Interviewer: The starting design is an antibody Fv against a blue (type 1) copper domain-containing protein from Pseudomonadota.

Target: MSRQDSRKGRAPVLALLLALAPMASTAWAAEHEVQILKYTFTPGELTIKPGDTVTWLNVEKRVSHSVLFIATGEESERFFPGEQWSRTFDQAGRFDYRCGPHPEMKGAVIVAP

Starting design: VH: QVQLQESGPGLVKPSETLSLTCTVSGFPLRSITWHWVRQAPGKGLEWLGVIWLKMATVYNTPFTSRLTISVDTSKNQFSLKLSSVTAADTAVYYCARQDQGALHHWGQGTLVTVSS VL: EIVLTQSPDFQSVTPKEKVTITCRASQSVDDFLHWYQQKPDQSPKLLIKHANKLESGIPSRFSGSGSGTDFTLTINSLEAEDAATYYCQQIEGFTATFGQGTKLEIK

Modelled complex:
């Protein structure tokens, strides 16, 4: 004689909360762009989320640039017109930077929780 | 170490499309500026175009109507398509990576012959 | 469009001699001028970037000079393995051009 107790594991109410969490938490990391033209980073301030990647694109005609993070002293390689440099930001915070050779060229990446 | 290798058919019929792929190994894609260059037998180097982060391409002016350069980041590959080929498109085709403003890394080249 | 004109097109040279190859740009390219060596049946190899920066692993007998429109590649004390075709090249913004090449052969 079969019992229906083995089929009563279908309590739907508790399962609905689990089905929504993966969609919200599995968003793909975004990519962002900063253009460098006429000795200027555009946008000058960029707000992103942890795990996002920022790509700096050198769209100058004849000058190379770099990205030097002021707090750490970390500096990218020099990149020339038509070249780029990327960094992924895993930690929340404010990351002020400048061009190494051109100290007047400043920007910031803000990583929001 | 970075290595580039061109692949594709060595023989293409006139009026058809020449299609080549450059496969990159030993280097992540984050600094990707790729050029295609060709060299007809006994002739000099001819720049064809560049692709930049797969979103921007620039072609040498005579090729703007026939040339497409594209990227497949999942395969670490860049491709060249040249439509409506003639015997004048017979050449060794090179892919090259720009680094520090110059073409630092080159593939070994692949000969494509356009003939009936 | 920027045109690069090399001189000479061809030169027969003797080992140990000094060799000079010129490249003239139709308009200023500042120092964005590069030199490549290509041996028969081989890919081009970068020798000098930005007019005068010797690439790592290239013998010191190679040097470059110039800026603007007039550039020179010099080989001091030529070696037999230097028999090759030499190209100048510029990249301005997003376009590139090559010179027509200079072929060096050993006597």

How does it sit?

Designer: All structures and binding outcomes here are computed, not measured. Binder residues are marked HC or LC, for heavy or light chain, and numbered sequentially along each; unmarked residues are the target's. The HC loops hydrogen-bond to Arg78 and the stretch from Pro81 to Gln84, and cover Leu57 and Val59. The LC meets Phe80 and sets acidic side chains against a loop bearing Lys61 and Arg62.

Interviewer: Take HC S31Y + LC F32E. HC Ser31 grazes Gln84, and LC Phe32 rests against Arg62 and Pro81. Does this mutant retain less predicted affinity than the start?

Designer: No, about the same. HC Tyr31 lies against Gln84 and hydrogen-bonds to it through the backbone, while LC Glu32 contacts Phe80 in place of Arg62 and Pro81. Gains and losses may cancel. Only improvements carry forward, so the start remains the running best.

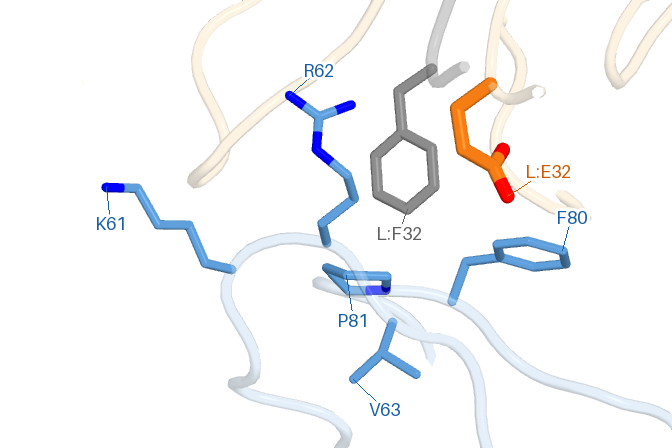
LC F32E is shown with the old side chain gray, the new one orange, and target residues including Arg62 and Phe80 blue. Throughout, dashed lines are the polar contacts of just the one model drawn; the text goes by what most predictions agree on, which may be fewer bonds.

Interviewer: HC Arg30 hydrogen-bonds to Gln84 through its backbone. If the running best acquires HC R30K, which way would binding move?

Designer: Probably nowhere; the prediction stays flat. Lysine keeps the bond, which presumably needs no particular side chain.

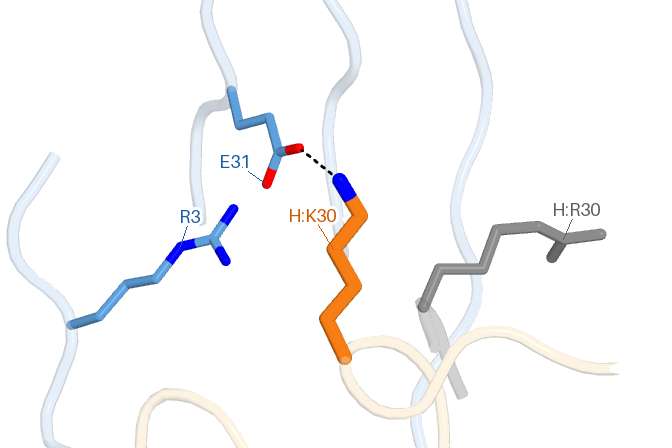
HC R30K is shown with target Arg3 and Glu31.

Interviewer: In HC I32V + LC S28F, the isoleucine brushes Gln84 and the serine has a backbone hydrogen bond to Arg62. Should I expect better or worse binding?

Designer: Neither; it is predicted to be similar. HC Val32 makes no lasting contact, and LC Phe28 only skims Arg62, so the lost bond seems dispensable.

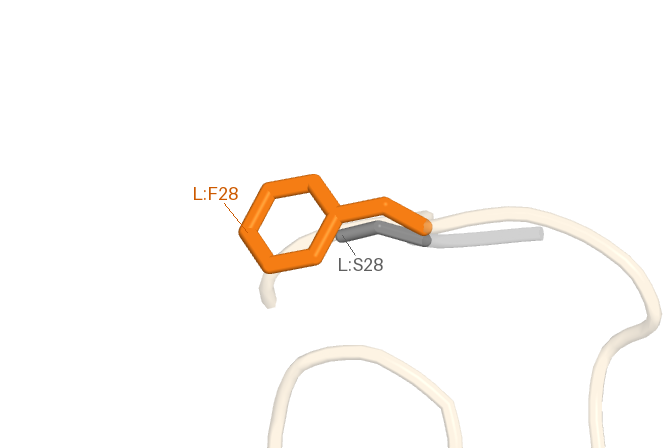
LC S28F is shown, with no target residue near enough to draw.

Interviewer: HC Gln100 hydrogen-bonds to Arg78 and Glu83 and touches Phe80; LC Phe32 meets Arg62 and Pro81. Does HC Q100L + LC F32E retain less affinity?

Designer: Yes, less is predicted, and the binder cannot be placed reliably. LC F32E is tolerated in the earlier pairing, so suspicion falls on leucine, whose side chain cannot hydrogen-bond to the Arg78 backbone.

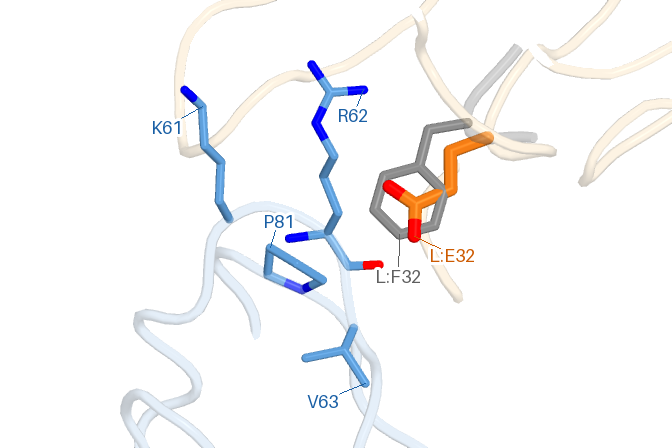
LC F32E is shown with target Lys61, Arg62 and Pro81.

Interviewer: LC Gly93 pairs with Lys61, backbone to backbone. Where would LC G93D move binding?

Designer: Upward, by prediction, making this the running best. Aspartate keeps the hydrogen bond and adds contact with Lys61 as the pose shifts. An acid plausibly suits this basic loop, although it forms no salt bridge.

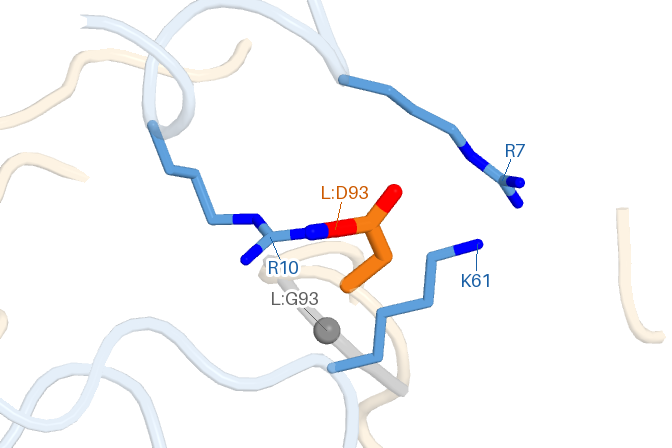
LC G93D is shown with target Arg7, Arg10 and Lys61.

Interviewer: I'm considering ordering HC Q100Y + LC E92Q. The glutamine bonds to Arg78 and Glu83, and the glutamate now leans on Arg62. Better or worse?

Designer: Worse; predicted binding drops, with no dependable pose. A second setback on replacing HC Gln100 suggests it matters, though losing a negative charge beside Arg62 could contribute.

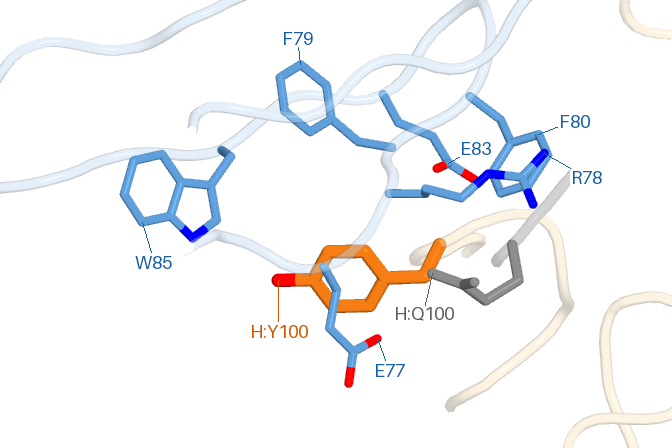
HC Q100Y is shown with target Arg78, Phe80 and Glu83.

Interviewer: HC Trp52 covers Leu57, Asn58, Val59 and Gly82 and hydrogen-bonds to Gln84, while HC Met55 touches Leu57. Does HC W52R + HC M55L retain less affinity?

Designer: No, modelled affinity holds level. In a shifted pose, HC Arg52 has no stable contact, while HC Leu55 reaches Leu57 and Val59. The tryptophan looks replaceable, perhaps because its neighbor can cover that hydrophobic patch.

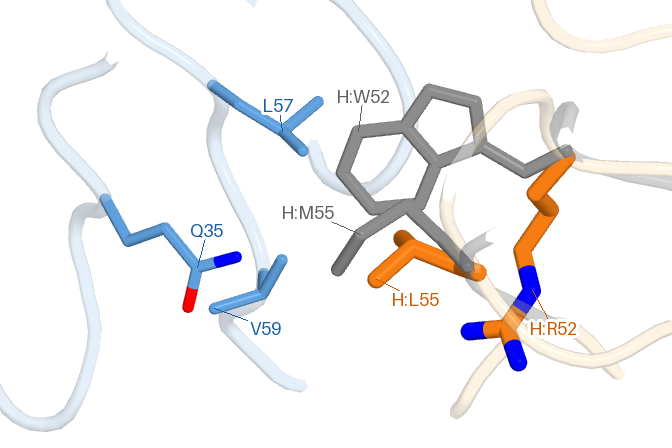
HC W52R + HC M55L is shown with target Gln35, Leu57 and Val59.

Interviewer: Suppose the running best acquires HC D99Q + LC F94Y. The aspartate grazes Glu83, and the phenylalanine lies over Pro81 and Gly82. Which way does binding go?

Designer: It is expected to stay flat. HC Gln99 remains peripheral. LC Tyr94 keeps the ring contacts and hydrogen-bonds to the Glu60 and Gly82 backbones, but the pose shifts and HC Thr33 and HC Trp52 lose contacts, possibly offsetting that.

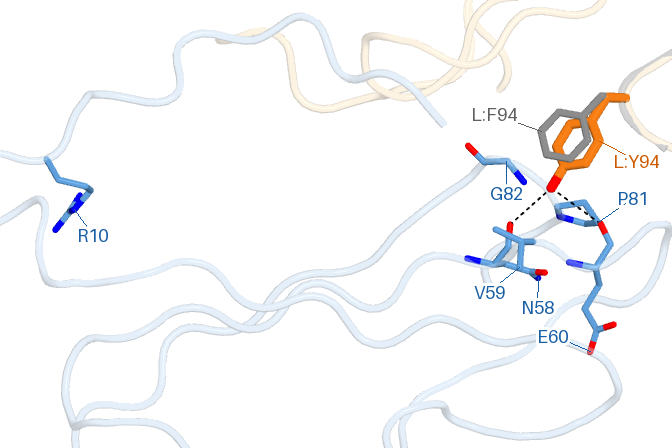
LC F94Y is shown with target Glu60, Pro81 and Gly82.

Interviewer: HC Thr33 sits against Gly82, and LC Asp93 holds Lys61. Does HC T33Y + LC D93E bind better or worse?

Designer: Far worse in the prediction, with no trustworthy pose. Tyrosine may be too bulky so near Gly82, but its effect cannot be separated from that of the longer acid.

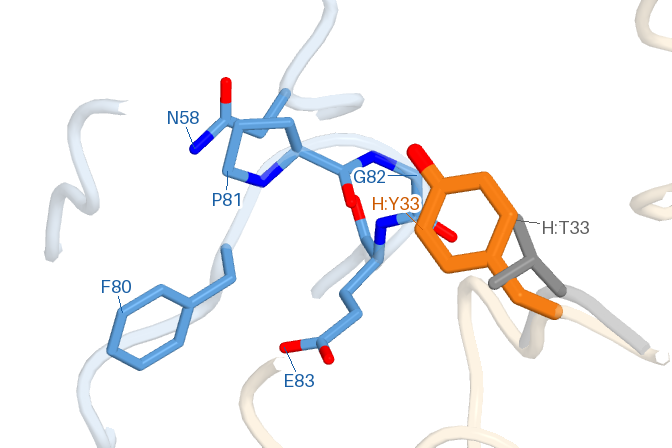
HC T33Y is shown with target Pro81, Gly82 and Glu83.

Interviewer: LC F94D replaces the ring on Pro81 and Gly82. Does this mutant retain less affinity?

Designer: Yes, far less is predicted, and no reliable pose emerges. Since tyrosine is tolerated, this spot probably wants a broad ring against the proline and backbone, where a small charged group would be costly to bury.

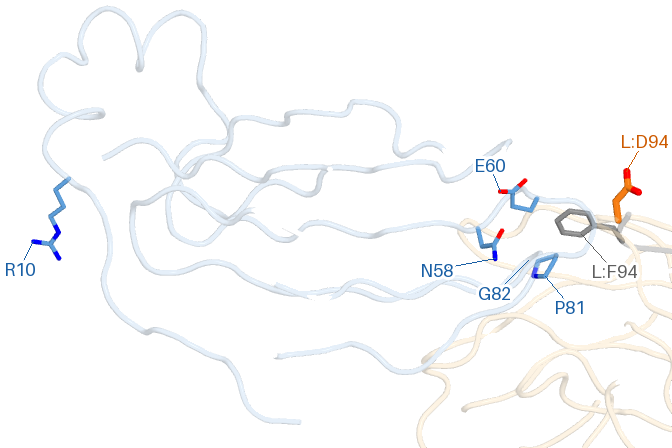
LC F94D is shown with target Glu60, Pro81 and Gly82.

Interviewer: HC Trp52 still spans Leu57 to Val59, Gly82 and Gln84, and LC Glu92 touches Arg62. Where would HC W52V + LC E92D take binding?

Designer: Upward, the prediction says, and both mutations join the running best. HC Val52 only brushes Gly82, while LC Asp92 forms a salt bridge with Arg62. The pose shifts, bringing HC Ile32 onto Gly82 and Gln84 and HC Met55 onto Val59. The smaller side chains may allow a better fit, but neither earns sole credit.

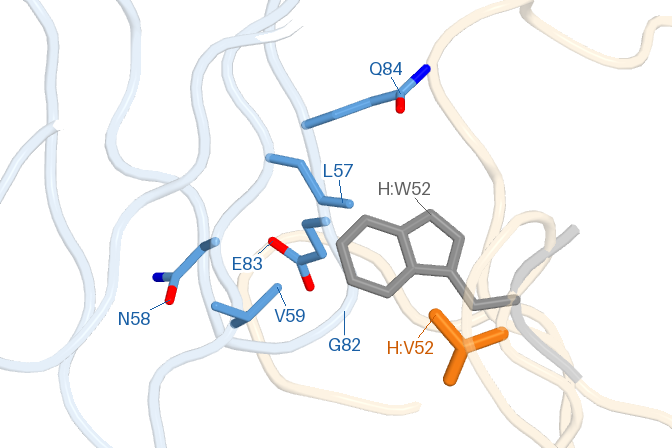
HC W52V is shown with target Leu57, Val59, Gly82 and Gln84.

Interviewer: HC Asp99 skims Glu83, and LC Phe32 now meets Arg62 and Phe80. If I order HC D99K + LC F32L, is binding better or worse?

Designer: Better; computed binding improves, and this becomes the running best. HC Lys99 still only skims Glu83, and LC Leu32 keeps just Arg62, so contacts don't explain the gain. Lysine might suit the negative charge around Glu77 and Glu83.

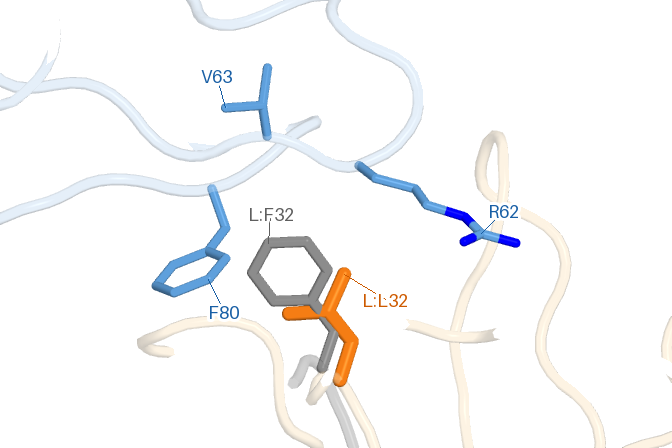
LC F32L is shown with target Arg62, Val63 and Phe80.

Interviewer: Neither HC Leu53 nor HC Ala56 now touches the target consistently. Does HC L53P + HC A56G retain less affinity?

Designer: No, it is predicted to retain about the same. HC Pro53 grazes Leu57 and Gln84, and HC Gly56 stays clear. HC Ser31 takes over contact with Gln84 from HC Ile32, perhaps an even trade.

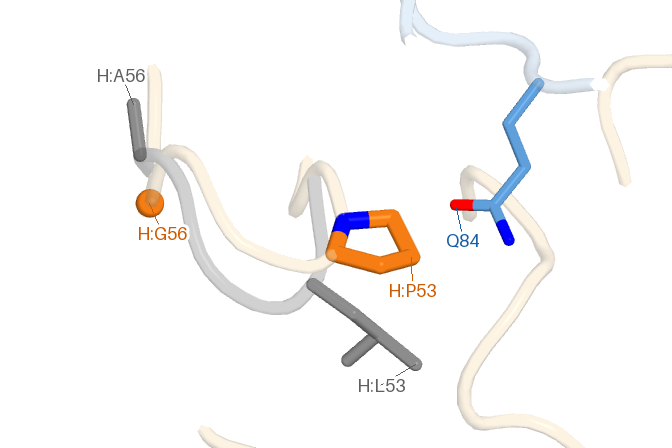
HC L53P + HC A56G is shown with target Gln84.

Interviewer: HC Ser31 has no regular partner in the running best, while HC Thr33 hydrogen-bonds to the Gly82 backbone. Which direction would HC S31N + HC T33V send binding?

Designer: Downward, as modelled. HC Asn31 bonds to Gln84 and HC Val33 touches Gly82 and Glu83, but the pose shifts and HC Ile32 loses contacts. Valine lacks threonine's hydroxyl, so the missing bond to Gly82 is a plausible cause.

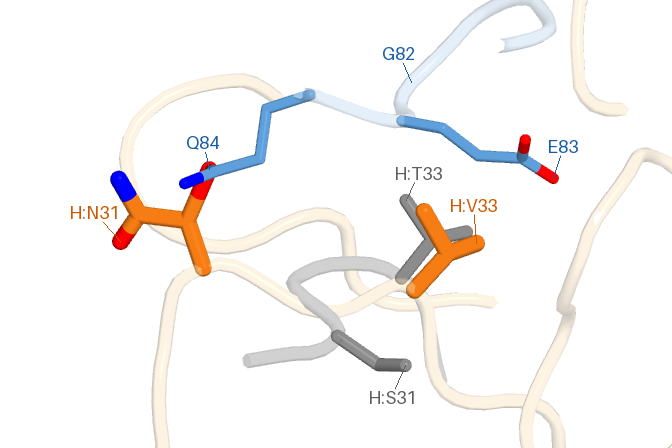
HC S31N + HC T33V is shown with target Gly82, Glu83 and Gln84.

Interviewer: HC Ile32 lies along Gly82 to Gln84, and LC Leu32 against Arg62. Is HC I32Y + LC L32I better or worse?

Designer: Worse; expected binding falls. LC Ile32 still touches Arg62, but HC Tyr32 loses hold of the strand, perhaps because the ring doesn't fit. Either mutation could be responsible.

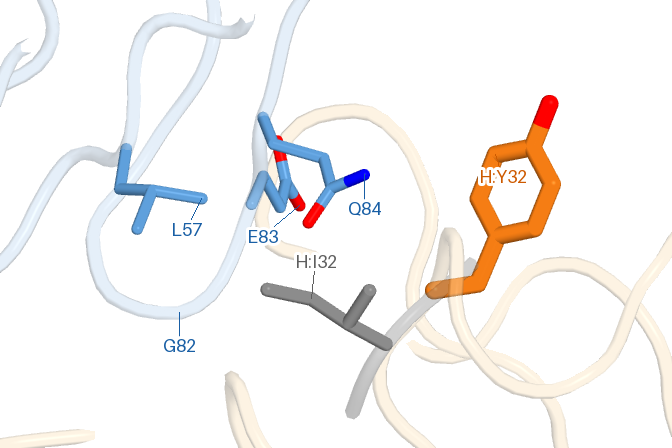
HC I32Y is shown with target Leu57, Gly82, Glu83 and Gln84.

Interviewer: With HC Val52 brushing Gly82 and LC Leu32 on Arg62, does HC V52L + LC L32I retain less affinity?

Designer: Yes, computed affinity is lower. Both positions keep their contacts, but HC Ile32 loses Gln84 and HC Met55 loses Leu57. This setback and the previous one share LC L32I, which makes it suspect without isolating it.

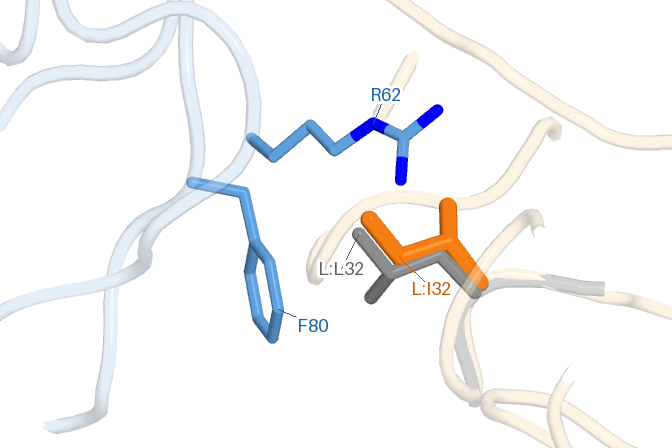
LC L32I is shown with target Arg62 and Phe80.

Interviewer: LC Leu32 touches Arg62, and LC Asp92 forms a salt bridge with it. Where would binding move with LC L32R + LC D92N?

Designer: Downward, in the prediction. Both new residues touch Arg62, but that salt bridge is gone and LC Arg32 brings a positive charge close, so electrostatics is the likely cause.

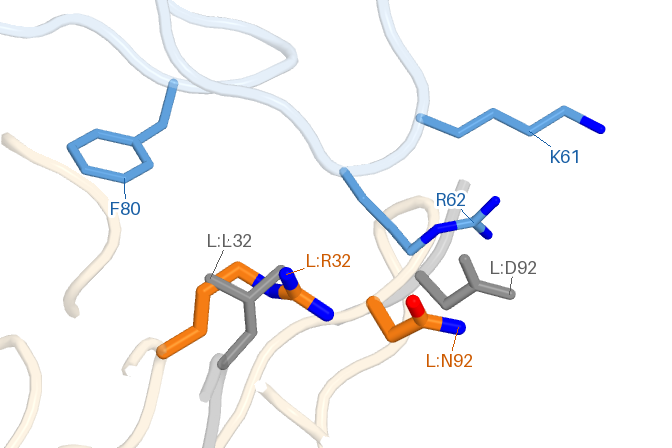
LC L32R + LC D92N is shown with target Lys61, Arg62 and Phe80.

Interviewer: LC Asp30 also forms a salt bridge with Arg62. Does LC D30Y bind better or worse?

Designer: Worse; modelled binding drops. Tyrosine rests against Arg62 in a shifted pose, but that contact apparently cannot replace the charge pair.

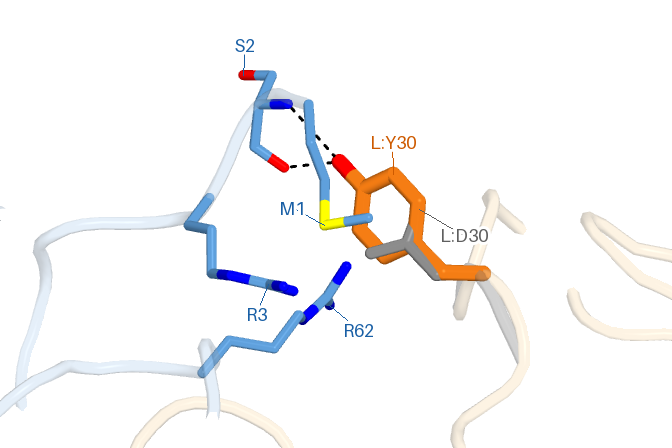
LC D30Y is shown with target Arg3 and Arg62.

Interviewer: Which design is best overall?

Designer: The one carrying HC W52V + HC D99K + LC F32L + LC E92D + LC G93D. It is predicted to bind far better than the start, with moderate confidence in its interface.

Final design: VH: QVQLQESGPGLVKPSETLSLTCTVSGFPLRSITWHWVRQAPGKGLEWLGVIVLKMATVYNTPFTSRLTISVDTSKNQFSLKLSSVTAADTAVYYCARQKQGALHHWGQGTLVTVSS VL: EIVLTQSPDFQSVTPKEKVTITCRASQSVDDLLHWYQQKPDQSPKLLIKHANKLESGIPSRFSGSGSGTDFTLTINSLEAEDAATYYCQQIDDFTATFGQGTKLEIK

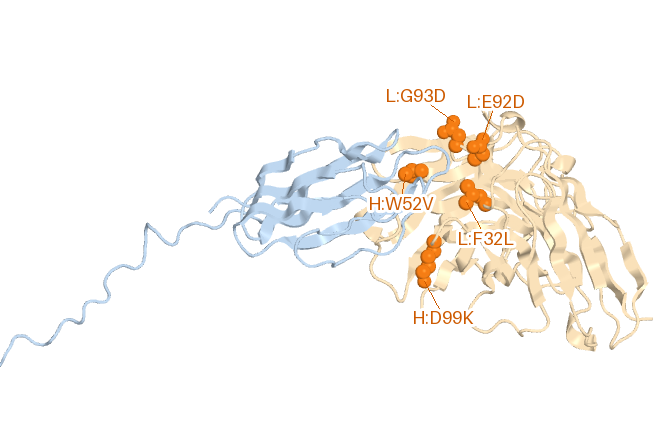
The whole final complex shows the target pale blue, the binder pale orange, and side chains that differ from the start as orange spheres.

Interviewer: What does this target want from a binder?

Designer: The predictions favor acids around Lys61 and Arg62, with aspartates at LC 30, 92 and 93 and leucine alongside at LC 32. They favor an aromatic ring at LC 94 over Pro81 and Gly82, and polar side chains that bond to the target's backbone: HC Thr33, HC Gln100 and the unvaried HC Gln98. HC Ile32 and HC Met55 supply nonpolar contact, while HC Val52 and HC Lys99 are favored as parts of paired mutations.

They disfavor trading away a salt bridge to Arg62 or putting an acid at LC 94. Less certainly, since the evidence comes from pairs, they warn against replacing HC Gln100 or HC Thr33, tyrosine at HC 32, and arginine or isoleucine at LC 32.